The target is a PNPLA domain-containing protein from Nocardia, possibly just one domain of it.

Target sequence: MVNDGRAVVLGPGGVVGTAWLLGVAEGLRRNGIELADADLLVGTSAGAIVGALLADGRDLAAHAEPPTAAGPAPQVDPVVTAQVLELLSGPDAATAWPRVAELALSASTGPERLRVEGLKAMVGEGDWPHPQLLIPTVDIHSGAPKVWRGTEGVPVHLVITASTAMPGMAAPVTIDGRRYVDGALRNGSNADLAEGMSTLVLIEPLAHLFATKMPSSVQRVARIVPDPVALDIFGPDLNDGSAWTAVFGTGLRQGKGAADEIRSIWA

Starting nanobody binder, numbered sequentially along the chain: EVQLVESGGGVVQPGGSLRLSCVASRITHLIYLAAWYRQTPGNQRDWLATITATGAQVYADSVKGRFTVSRDNAKNTVYLQMNSLRPEDTALYYCRDVLRDYWGQGTLVTVSS

Structure prediction before any mutation:
């Protein structure tokens, strides 16, 4: 029997996608839709940040301005990102993980510790905020997925840091002796984790970049993706924080515009 | 449906140059990770070069120094500049949107005297 539950899936998005997701969620909240009322929240990468804030009942409007940087802009190595994504999109993806690990660990990226502190400052430190929250990551050496659910005794901000660690953009994150990377490398937005739910709200900052496999059990779907106006504001650099305020604003607009559709399936 | 269209192939003598184009005629947003491949009859497609939306470039060793990938985001178009062409560069050349796994139909390059 299909569960009558409601799932929210928040996809990956980089810096601009985080701002857009925050805007969408705030726009929905202002129009009577509280995404945290869902039975299940799946947050991948940018979606893990926003999913945790939602699950913790946090004020999303407080994030309308970009986070204050505590130091210099982090180093990134987009050549490594391109190489990793090429390897994992190719015919030999299943055997590519040793090469992916070599590339990711050799990349010139900012220190793991500074990103952990930055995410801690944004989402808080401590316990998992609510059992509804799932955050996917991938073990860099084996390619094995790990979907975190709060029973593991690991602080949520550390798991979020791992889920946002795209190879070449951030260092893999160490948790209990293993190294983890961005959950998008498991299955994009990880919408399959909503299998068994009947209602799905799917919010994907990068739907224009990644295909999404829909769970088969879902009977009612609302999907919010960046429209052409939002995509123009996103631009080509997903980690360009200078667009944050404008991206949040266009997220507010899209959230307001989507509220009636979501309301129609939310009850 | 196929939404990538390659052009610019043709016949050229050894040592010559060609510029291939790949346009996303039905895609209204950027190809985030674009790649060029080539294929000779009876063989697998060989990866040649990849370019990110921000312009970072990666090349196969076989074409480094001779081929240059570039893009014009305003036109949603990706280019492959091929210089110092050799008979072994004769192939069908494909453009790919790597993340969505879209392929064009290919453009033929023939290098012969």
């Amino acid at each position: 029997m299909v569960n009558d539950g409601r799932a929210v899936v928040l996809g990956p998005g980089g810096v601009v996608g985080t701002a857009w997701l925050l805007g969408v969620a705030e726009g929905l909240r202002r129009n009577g839709i509280e995404l945290a009322d869902a039975d299940l929240l799946v947050g991948t990468s940018a979606g893990a940040i926003v999913g945790a804030l939602l699950a913790d009942g946090r004020d999303l409007a407080a994030h309308a301005e970009p986070p204050t940087a505590a130091g210099p802009a982090p180093q990134v190595d987009p050549v490594v990102t391109a190489q990793v994504l090429e390897l994992l999109s190719g015919p030999d993806a299943a055997t590519a993980w040793p090469r992916v690990a070599e590339l990711a660990l050799s990349a010139s990226t900012g220190p793991e510790r500074l990103r952990v502190e930055g995410l801690k400052a944004m989402v808080g430190e401590g316990d998992w905020p609510h059992p509804q929250l799932l955050i996917p990551t991938v073990d860099i050496h084996s390619g094995a997925p790990k979907v975190w659910r709060g029973t593991e005794g690991v602080p949520v901000h550390l798991v979020i840091t791992a889920s946002t660690a795209m190879p070449g953009m951030a260092a893999p994150v160490t948790i209990d002796g293993r190294r983890y990377v961005d959950g998008a490398l498991r299955n994009g937005s990880n919408a399959d984790l909503a299998e068994g739910m009947s209602t799905l709200v799917l919010i994907e900052p990068l739907a224009h970049l990644f295909a999404t496999k829909m769970p088969s059990s879902v009977q009612r779907v609302a999907r919010i993706v960046p429209d052409p106006v939002a995509l123009d504001i996103f631009g080509p650099d997903l980690n360009d924080g200078s667009a944050w305020t404008a991206v949040f604003g266009t997220g507010l607009r899209q959230g307001k515009g989507a509220a009636d559709e979501i309301r129609s399936i939310w009850a | 449906e196929v939404q990538l269209v390659e052009s610019g192939g043709g016949v050229v003598q050894p040592g010559g140059s060609l510029r291939l184009s790949c346009v996303a005629s039905r895609i209204t947003h950027l190809i985030y990770l674009a790649a060029w491949y080539r294929q000779t009859p009876g063989n697998q497609r060989d990866w040649l070069a990849t370019i990110t939306a921000t312009g970072a470039q990666v090349y196969a060793d076989s074409v480094k120094g001779r081929f240059t990938v570039s893009r014009d985001n305003a036109k949603n178009t990706v280019y492959l500049q091929m210089n110092s062409l050799r008979p072994e560069d004769t192939a069908l050349y494909y453009c790919r949107d790597v993340l969505r796994d879209y392929w064009g139909q290919g453009t033929l390059v023939t290098v012969s005297s």

All structures and binding effects described here are computed predictions, not measurements.

## Trial 1: CDR1 and CDR2

Q: Is making p.Leu30Ile, p.Ile31Met and p.Ala53Gly in the binder likely to harm binding?

A: Yes, likely very harmful. In the parent (the best design so far, here the starting one), Leu30 and Ala53 rest against target Pro236, while Ile31 has no steady contact. Reshaping both neighbours of that proline may loosen the fit, but the variant cannot be placed reliably, so the cause is uncertain.

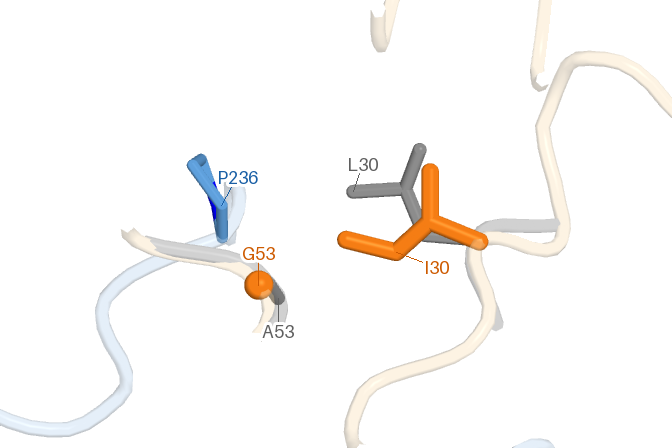
Binder p.Leu30Ile and p.Ala53Gly near target Pro236, with old side chains gray, new ones orange and target residues blue. These views use one predicted model apiece and draw its polar contacts as dashes; a bond that most other predictions lack is treated as absent in the text.

## Trial 2: CDR2 and CDR3

Q: If I introduce p.Thr54Asn, p.Gln57Thr and p.Leu99Phe, does predicted binding go down?

A: Yes, it drops sharply. The parent's Thr54 lies against target Asp237, Gln57 grazes target Val79, and Leu99 meets target Leu85 and Leu209. With no dependable model of the new complex, no single substitution can be blamed.

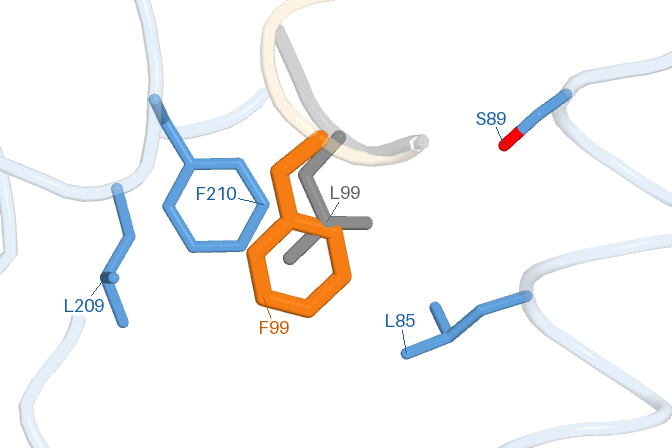
Binder p.Leu99Phe near target Leu85, Leu209 and Phe210.

## Trial 3: CDR1 and CDR3

Q: True or false: the variant with p.Thr28Lys and p.Leu99Phe is predicted to bind less tightly than the parent.

A: True, much less tightly, and its position is unresolved. Thr28 makes no lasting contact, whereas Leu99 touches two target leucines. Both trials with Phe99 fare badly, so its ring may fit poorly in this parent, though it is not tested alone.

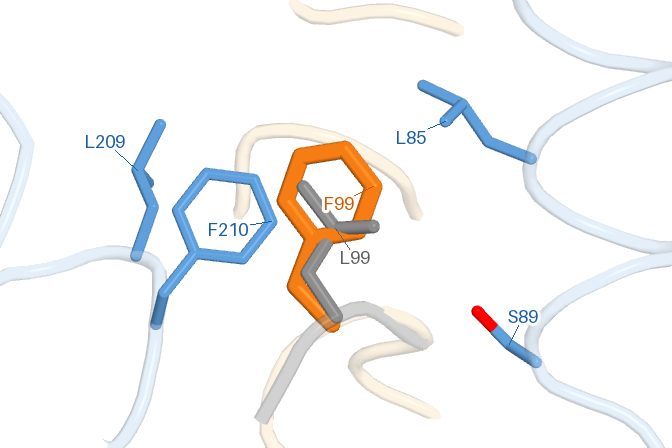
Binder p.Leu99Phe with target Leu85, Ser89 and Leu209.

## Trial 4: CDR2 and CDR3

Q: With p.Thr52Val, p.Ala56Leu and p.Arg96Met, is the binder predicted to be stronger or weaker?

A: Far weaker, with no clear binding mode. The parent's Thr52 brushes target Pro78 and Ala82, Ala56 sits against that proline, and Arg96 hydrogen-bonds to the backbone of target Ser89. Methionine cannot make that bond, and leucine may crowd the proline.

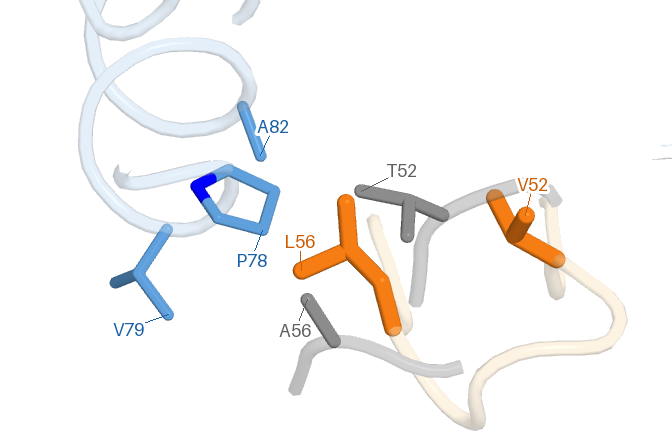
Binder p.Ala56Leu and p.Thr52Val near target Pro78, Val79 and Ala82.

## Trial 5: All three CDRs

Q: What is the predicted effect of p.Leu30Val, p.Thr52Ala and p.Leu99Glu on binding?

A: Negative, and strongly so. Glutamate would bring a charge to target Leu85 and Leu209, where burying it should be costly. The other substitutions shorten side chains beside target Pro236 and Pro78. No reliable complex emerges to separate these effects.

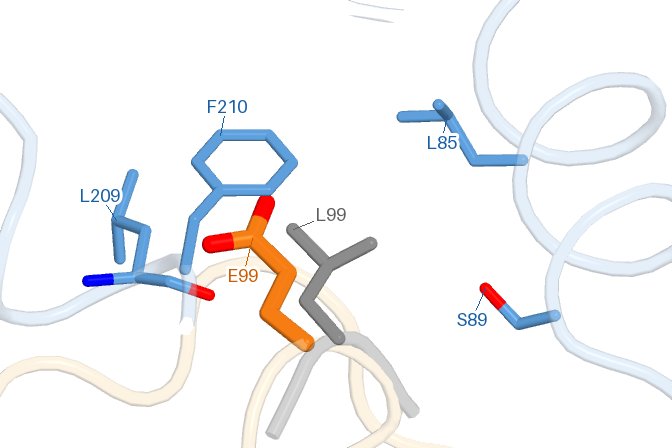
Overlay of binder p.Leu99Glu near target Leu85, Leu209 and Phe210.

## Trial 6: All three CDRs

Q: Are p.Leu33Trp, p.Thr54Lys and p.Arg100Lys likely to harm binding?

A: Yes, likely severely, and the variant has no convincing placement. Tryptophan may be too large where Leu33 meets target Ala82 and Leu85. Lysine at 54 could pair with target Asp237, but at 100 it may not reproduce arginine's hydrogen bond to the backbone of target His208.

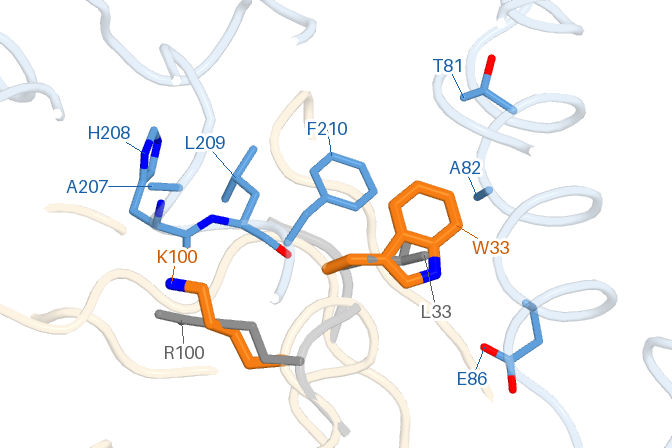
Overlay of binder p.Arg100Lys and p.Leu33Trp near target Ala82, His208 and Leu209.

## Trial 7: CDR2 and CDR3

Q: If I introduce p.Thr54Asn and p.Asp101Asn, does predicted binding go down?

A: Yes, it drops. The parent's Thr54 touches target Asp237, and Asp101 has no consistent partner. The variant's position is uncertain, and the old contacts do not explain the loss.

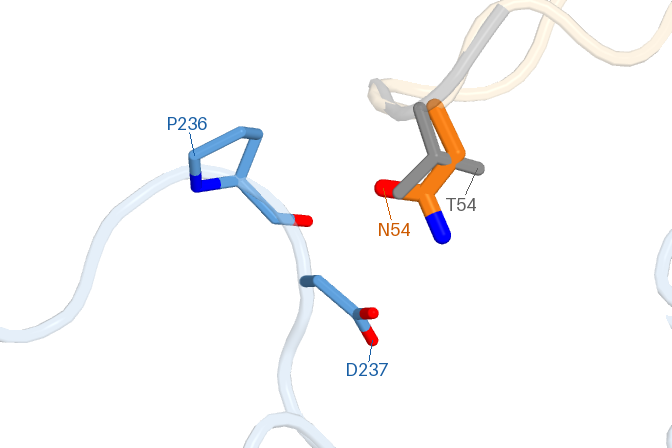
Binder p.Thr54Asn near target Pro236 and Asp237.

## Trial 8: CDR2 and CDR3

Q: True or false: the variant with p.Ala53Gly, p.Thr54Asn and p.Asp101Asn is predicted to bind less tightly than the parent.

A: False; it binds more tightly in the model and becomes the parent. Asn54 adds a hydrogen bond to target Asp237, Asn101 gains one to target Ser89, and Gly53 only skims target Pro236 and Asp237.

The binder also shifts. Its Tyr32 gains a hydrogen bond to target His208 and packing against that residue and Pro236. Binder Leu33 leaves target Ala82 and Leu85, and framework Tyr37 loses its bond to target Glu86.

Only p.Ala53Gly separates this variant from trial 7. Removing a methyl group may give the loop room or flexibility to settle, although trial 1 shows that glycine does not help in every combination.

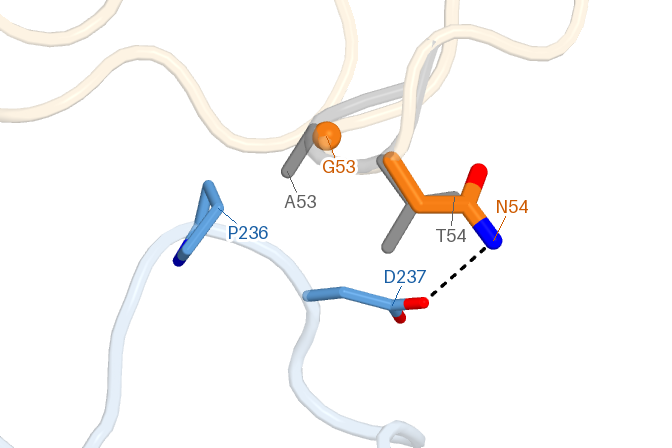
Overlay of binder p.Thr54Asn and p.Ala53Gly near target Pro236 and Asp237.

## Trial 9: CDR1 and CDR2

Q: With p.Tyr32Pro, p.Gly53Leu and p.Asn54Ala, is the binder predicted to be stronger or weaker?

A: Much weaker, with no trustworthy placement. Proline removes a tyrosine that hydrogen-bonds to target His208 and touches target Leu209, Pro236 and Leu238. Alanine cannot keep the side-chain bond to target Asp237, and leucine adds bulk at 53. Any of these could contribute.

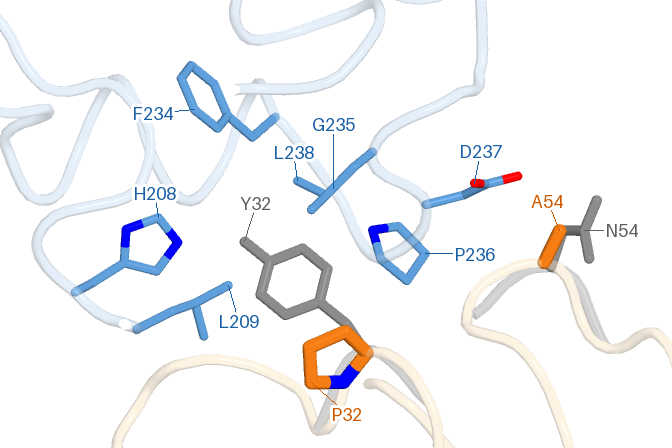
Overlay of binder p.Tyr32Pro and p.Asn54Ala near target His208, Pro236 and Asp237.

## Trial 10: CDR1 and CDR3

Q: What is the predicted effect of p.Leu33Val and p.Leu99Ile on binding?

A: Negative, by a wide margin. The parent's Leu33 now lies against target Pro78 and Thr81, and Leu99 against target Leu209. Both replacements stay hydrophobic but branch nearer the backbone, so shape may matter here. The complex is too uncertain to confirm this.

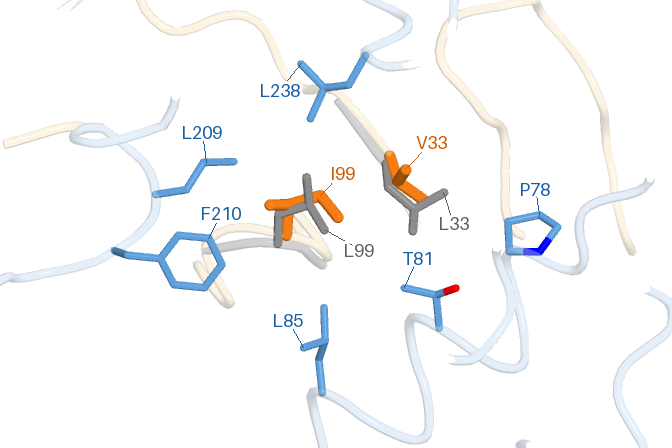
Binder p.Leu99Ile and p.Leu33Val near target Pro78, Thr81 and Leu209.

## Trial 11: CDR1 and CDR3

Q: Are p.His29Tyr and p.Leu99Phe likely to harm binding?

A: No, likely beneficial, and both are carried forward. Position 29 has no steady contact before or after. Phe99 trades target Leu209 for Leu85 and Phe210, a hydrophobic patch suited to an aromatic ring. The shifted binder may accommodate it better than in trials 2 and 3, but Tyr29 could share the credit.

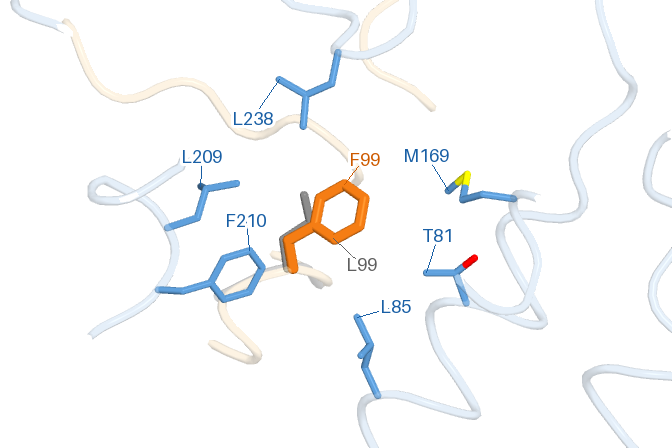
Binder p.Leu99Phe near target Leu85, Leu209 and Phe210.

## Trial 12: CDR2 and CDR3

Q: If I introduce p.Thr50Asp, p.Thr52Ser and p.Arg96Tyr, does predicted binding go down?

A: Yes, steeply, and no clear complex results. Both threonines rest on target Pro78, whose nonpolar ring probably suits them better than a charged aspartate or smaller serine. Tyrosine may also forfeit Arg96's hydrogen bond, now made to the backbone of target Ala82.

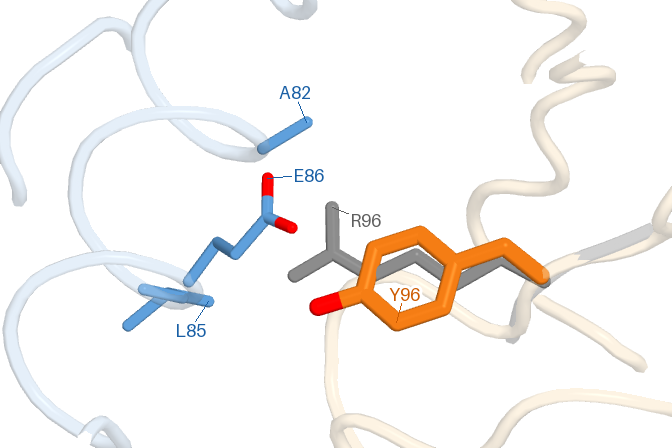
Overlay of binder p.Arg96Tyr near target Ala82, Leu85 and Glu86.

## Trial 13: CDR1

Q: True or false: the variant with p.Thr28Lys and p.Leu30Ile is predicted to bind less tightly than the parent.

A: False; predicted binding is roughly equal, so the parent stays. Lys28, like threonine, finds no steady partner. Ile30 touches target Pro236 where leucine touches Gly235, apparently an even exchange.

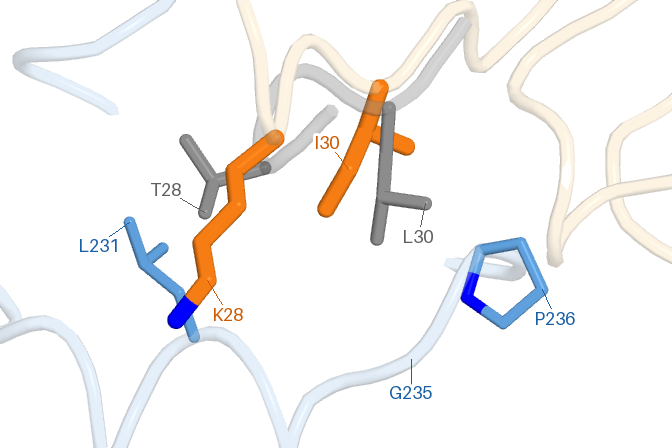
Binder p.Leu30Ile and p.Thr28Lys near target Leu231, Gly235 and Pro236.

## Trial 14: CDR1 and CDR2

Q: With p.Thr28Lys, p.Leu30Ile and p.Ala56Thr, is the binder predicted to be stronger or weaker?

A: Stronger, and all three are kept. Lys28 now forms a salt bridge with target Asp232, and Ile30 again meets target Pro236, though binder Asn54 loses its hydrogen bond to target Asp237. Only p.Ala56Thr distinguishes this from trial 13, yet neither alanine nor threonine there holds a steady contact. Its effect may be indirect, perhaps through loop shape.

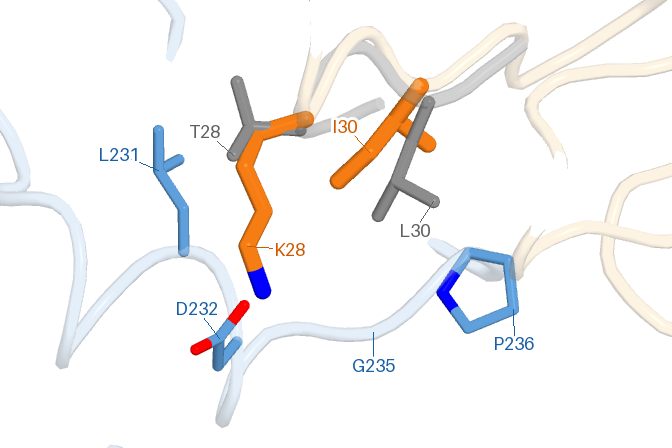
Binder p.Leu30Ile and p.Thr28Lys near target Asp232, Gly235 and Pro236.

## Trial 15: CDR2 and CDR3

Q: What is the predicted effect of p.Gly53Trp, p.Arg100Gln and p.Asn101Tyr on binding?

A: Negative, heavily so, with the binder's position unresolved. Tryptophan may crowd target Pro236, which glycine just brushes. The other substitutions put at risk Arg100's hydrogen bond to the backbone of target His208 and Asn101's to target Ser89.

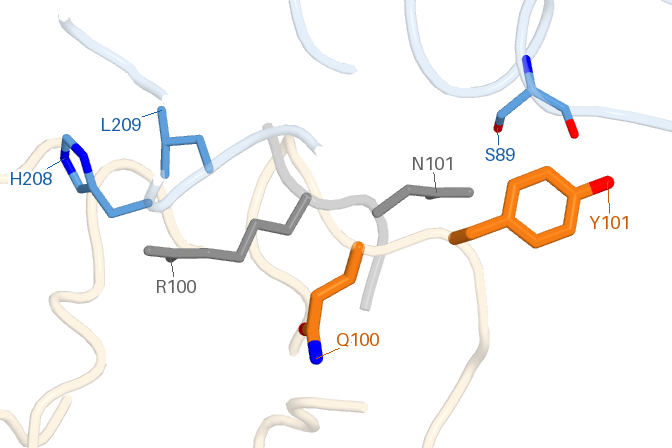
Overlay of binder p.Asn101Tyr and p.Arg100Gln near target Ser89, His208 and Leu209.

## Trial 16: CDR2 and CDR3

Q: Are p.Asn54Phe and p.Arg100Lys likely to harm binding?

A: Yes, likely very harmful, and no reliable complex is found. Phenylalanine puts a large nonpolar ring where asparagine meets charged target Asp237. Lysine keeps Arg100's charge but lacks its broad hydrogen-bonding head, which may matter at target His208. Neither substitution is tested alone.

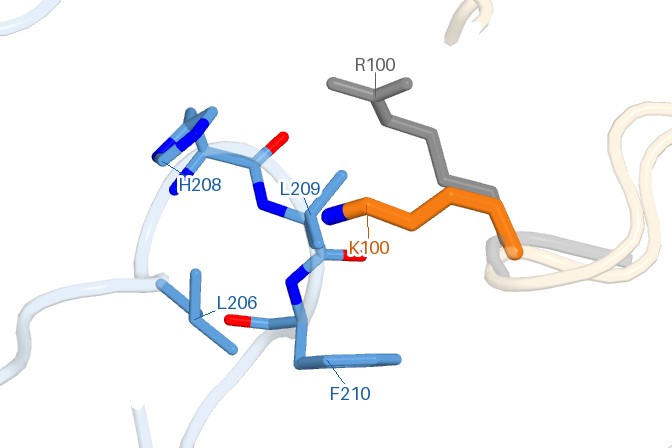
Overlay of binder p.Arg100Lys near target His208, Leu209 and Phe210.

## The final design

The best design comes from trial 14. It carries p.Thr28Lys, p.His29Tyr, p.Leu30Ile, p.Ala53Gly, p.Thr54Asn, p.Ala56Thr, p.Leu99Phe and p.Asp101Asn. It is predicted to bind far better than the starting nanobody, with a confidently modelled interface.

Final sequence: EVQLVESGGGVVQPGGSLRLSCVASRIKYIIYLAAWYRQTPGNQRDWLATITGNGTQVYADSVKGRFTVSRDNAKNTVYLQMNSLRPEDTALYYCRDVFRNYWGQGTLVTVSS

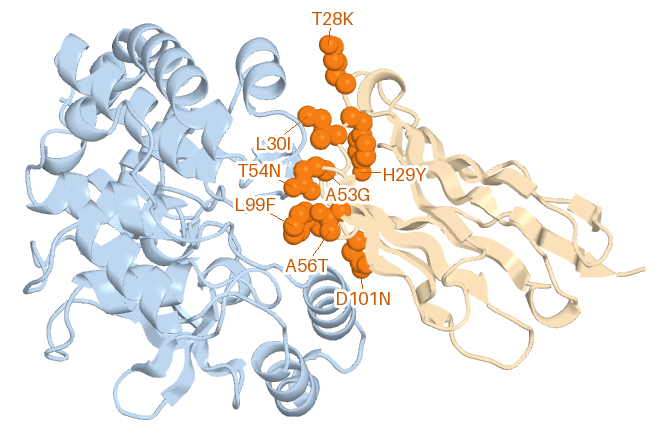
The final complex, with the target pale blue, the binder pale orange and side chains that differ from the start as orange spheres.

## What the target wants

Along the target helix from Pro78 to Ser89, the predictions favor nonpolar packing flanked by hydrogen bonds. Binder Leu33, Trp47, Thr50, Thr52 and Val58 cover target Pro78, Val79 and Thr81. Binder Val98 meets target Ala82, and aromatic Phe99 meets target Thr81 and Leu85. Binder Arg96 bonds to the backbone of target Ala82, and neutral Asn101 to target Ser89.

Around target His208 and Leu209, they favor binder Tyr32 and Arg100, each combining packing with a hydrogen bond. Near the target's Pro236 loop, they favor glycine at binder position 53, polar Asn54 and hydrophobic Ile30, with Lys28 reaching target Asp232. Binder Thr56 helps in that setting without a steady contact.

The predictions disfavor combinations that add bulk at binder position 53, put acids at 50 or 99, or replace Tyr32, Leu33, Arg96 or Arg100. These cautions all come from grouped substitutions, and context matters: Gly53, Asn54 and Phe99 each appear in poorly scoring variants as well as in the best one.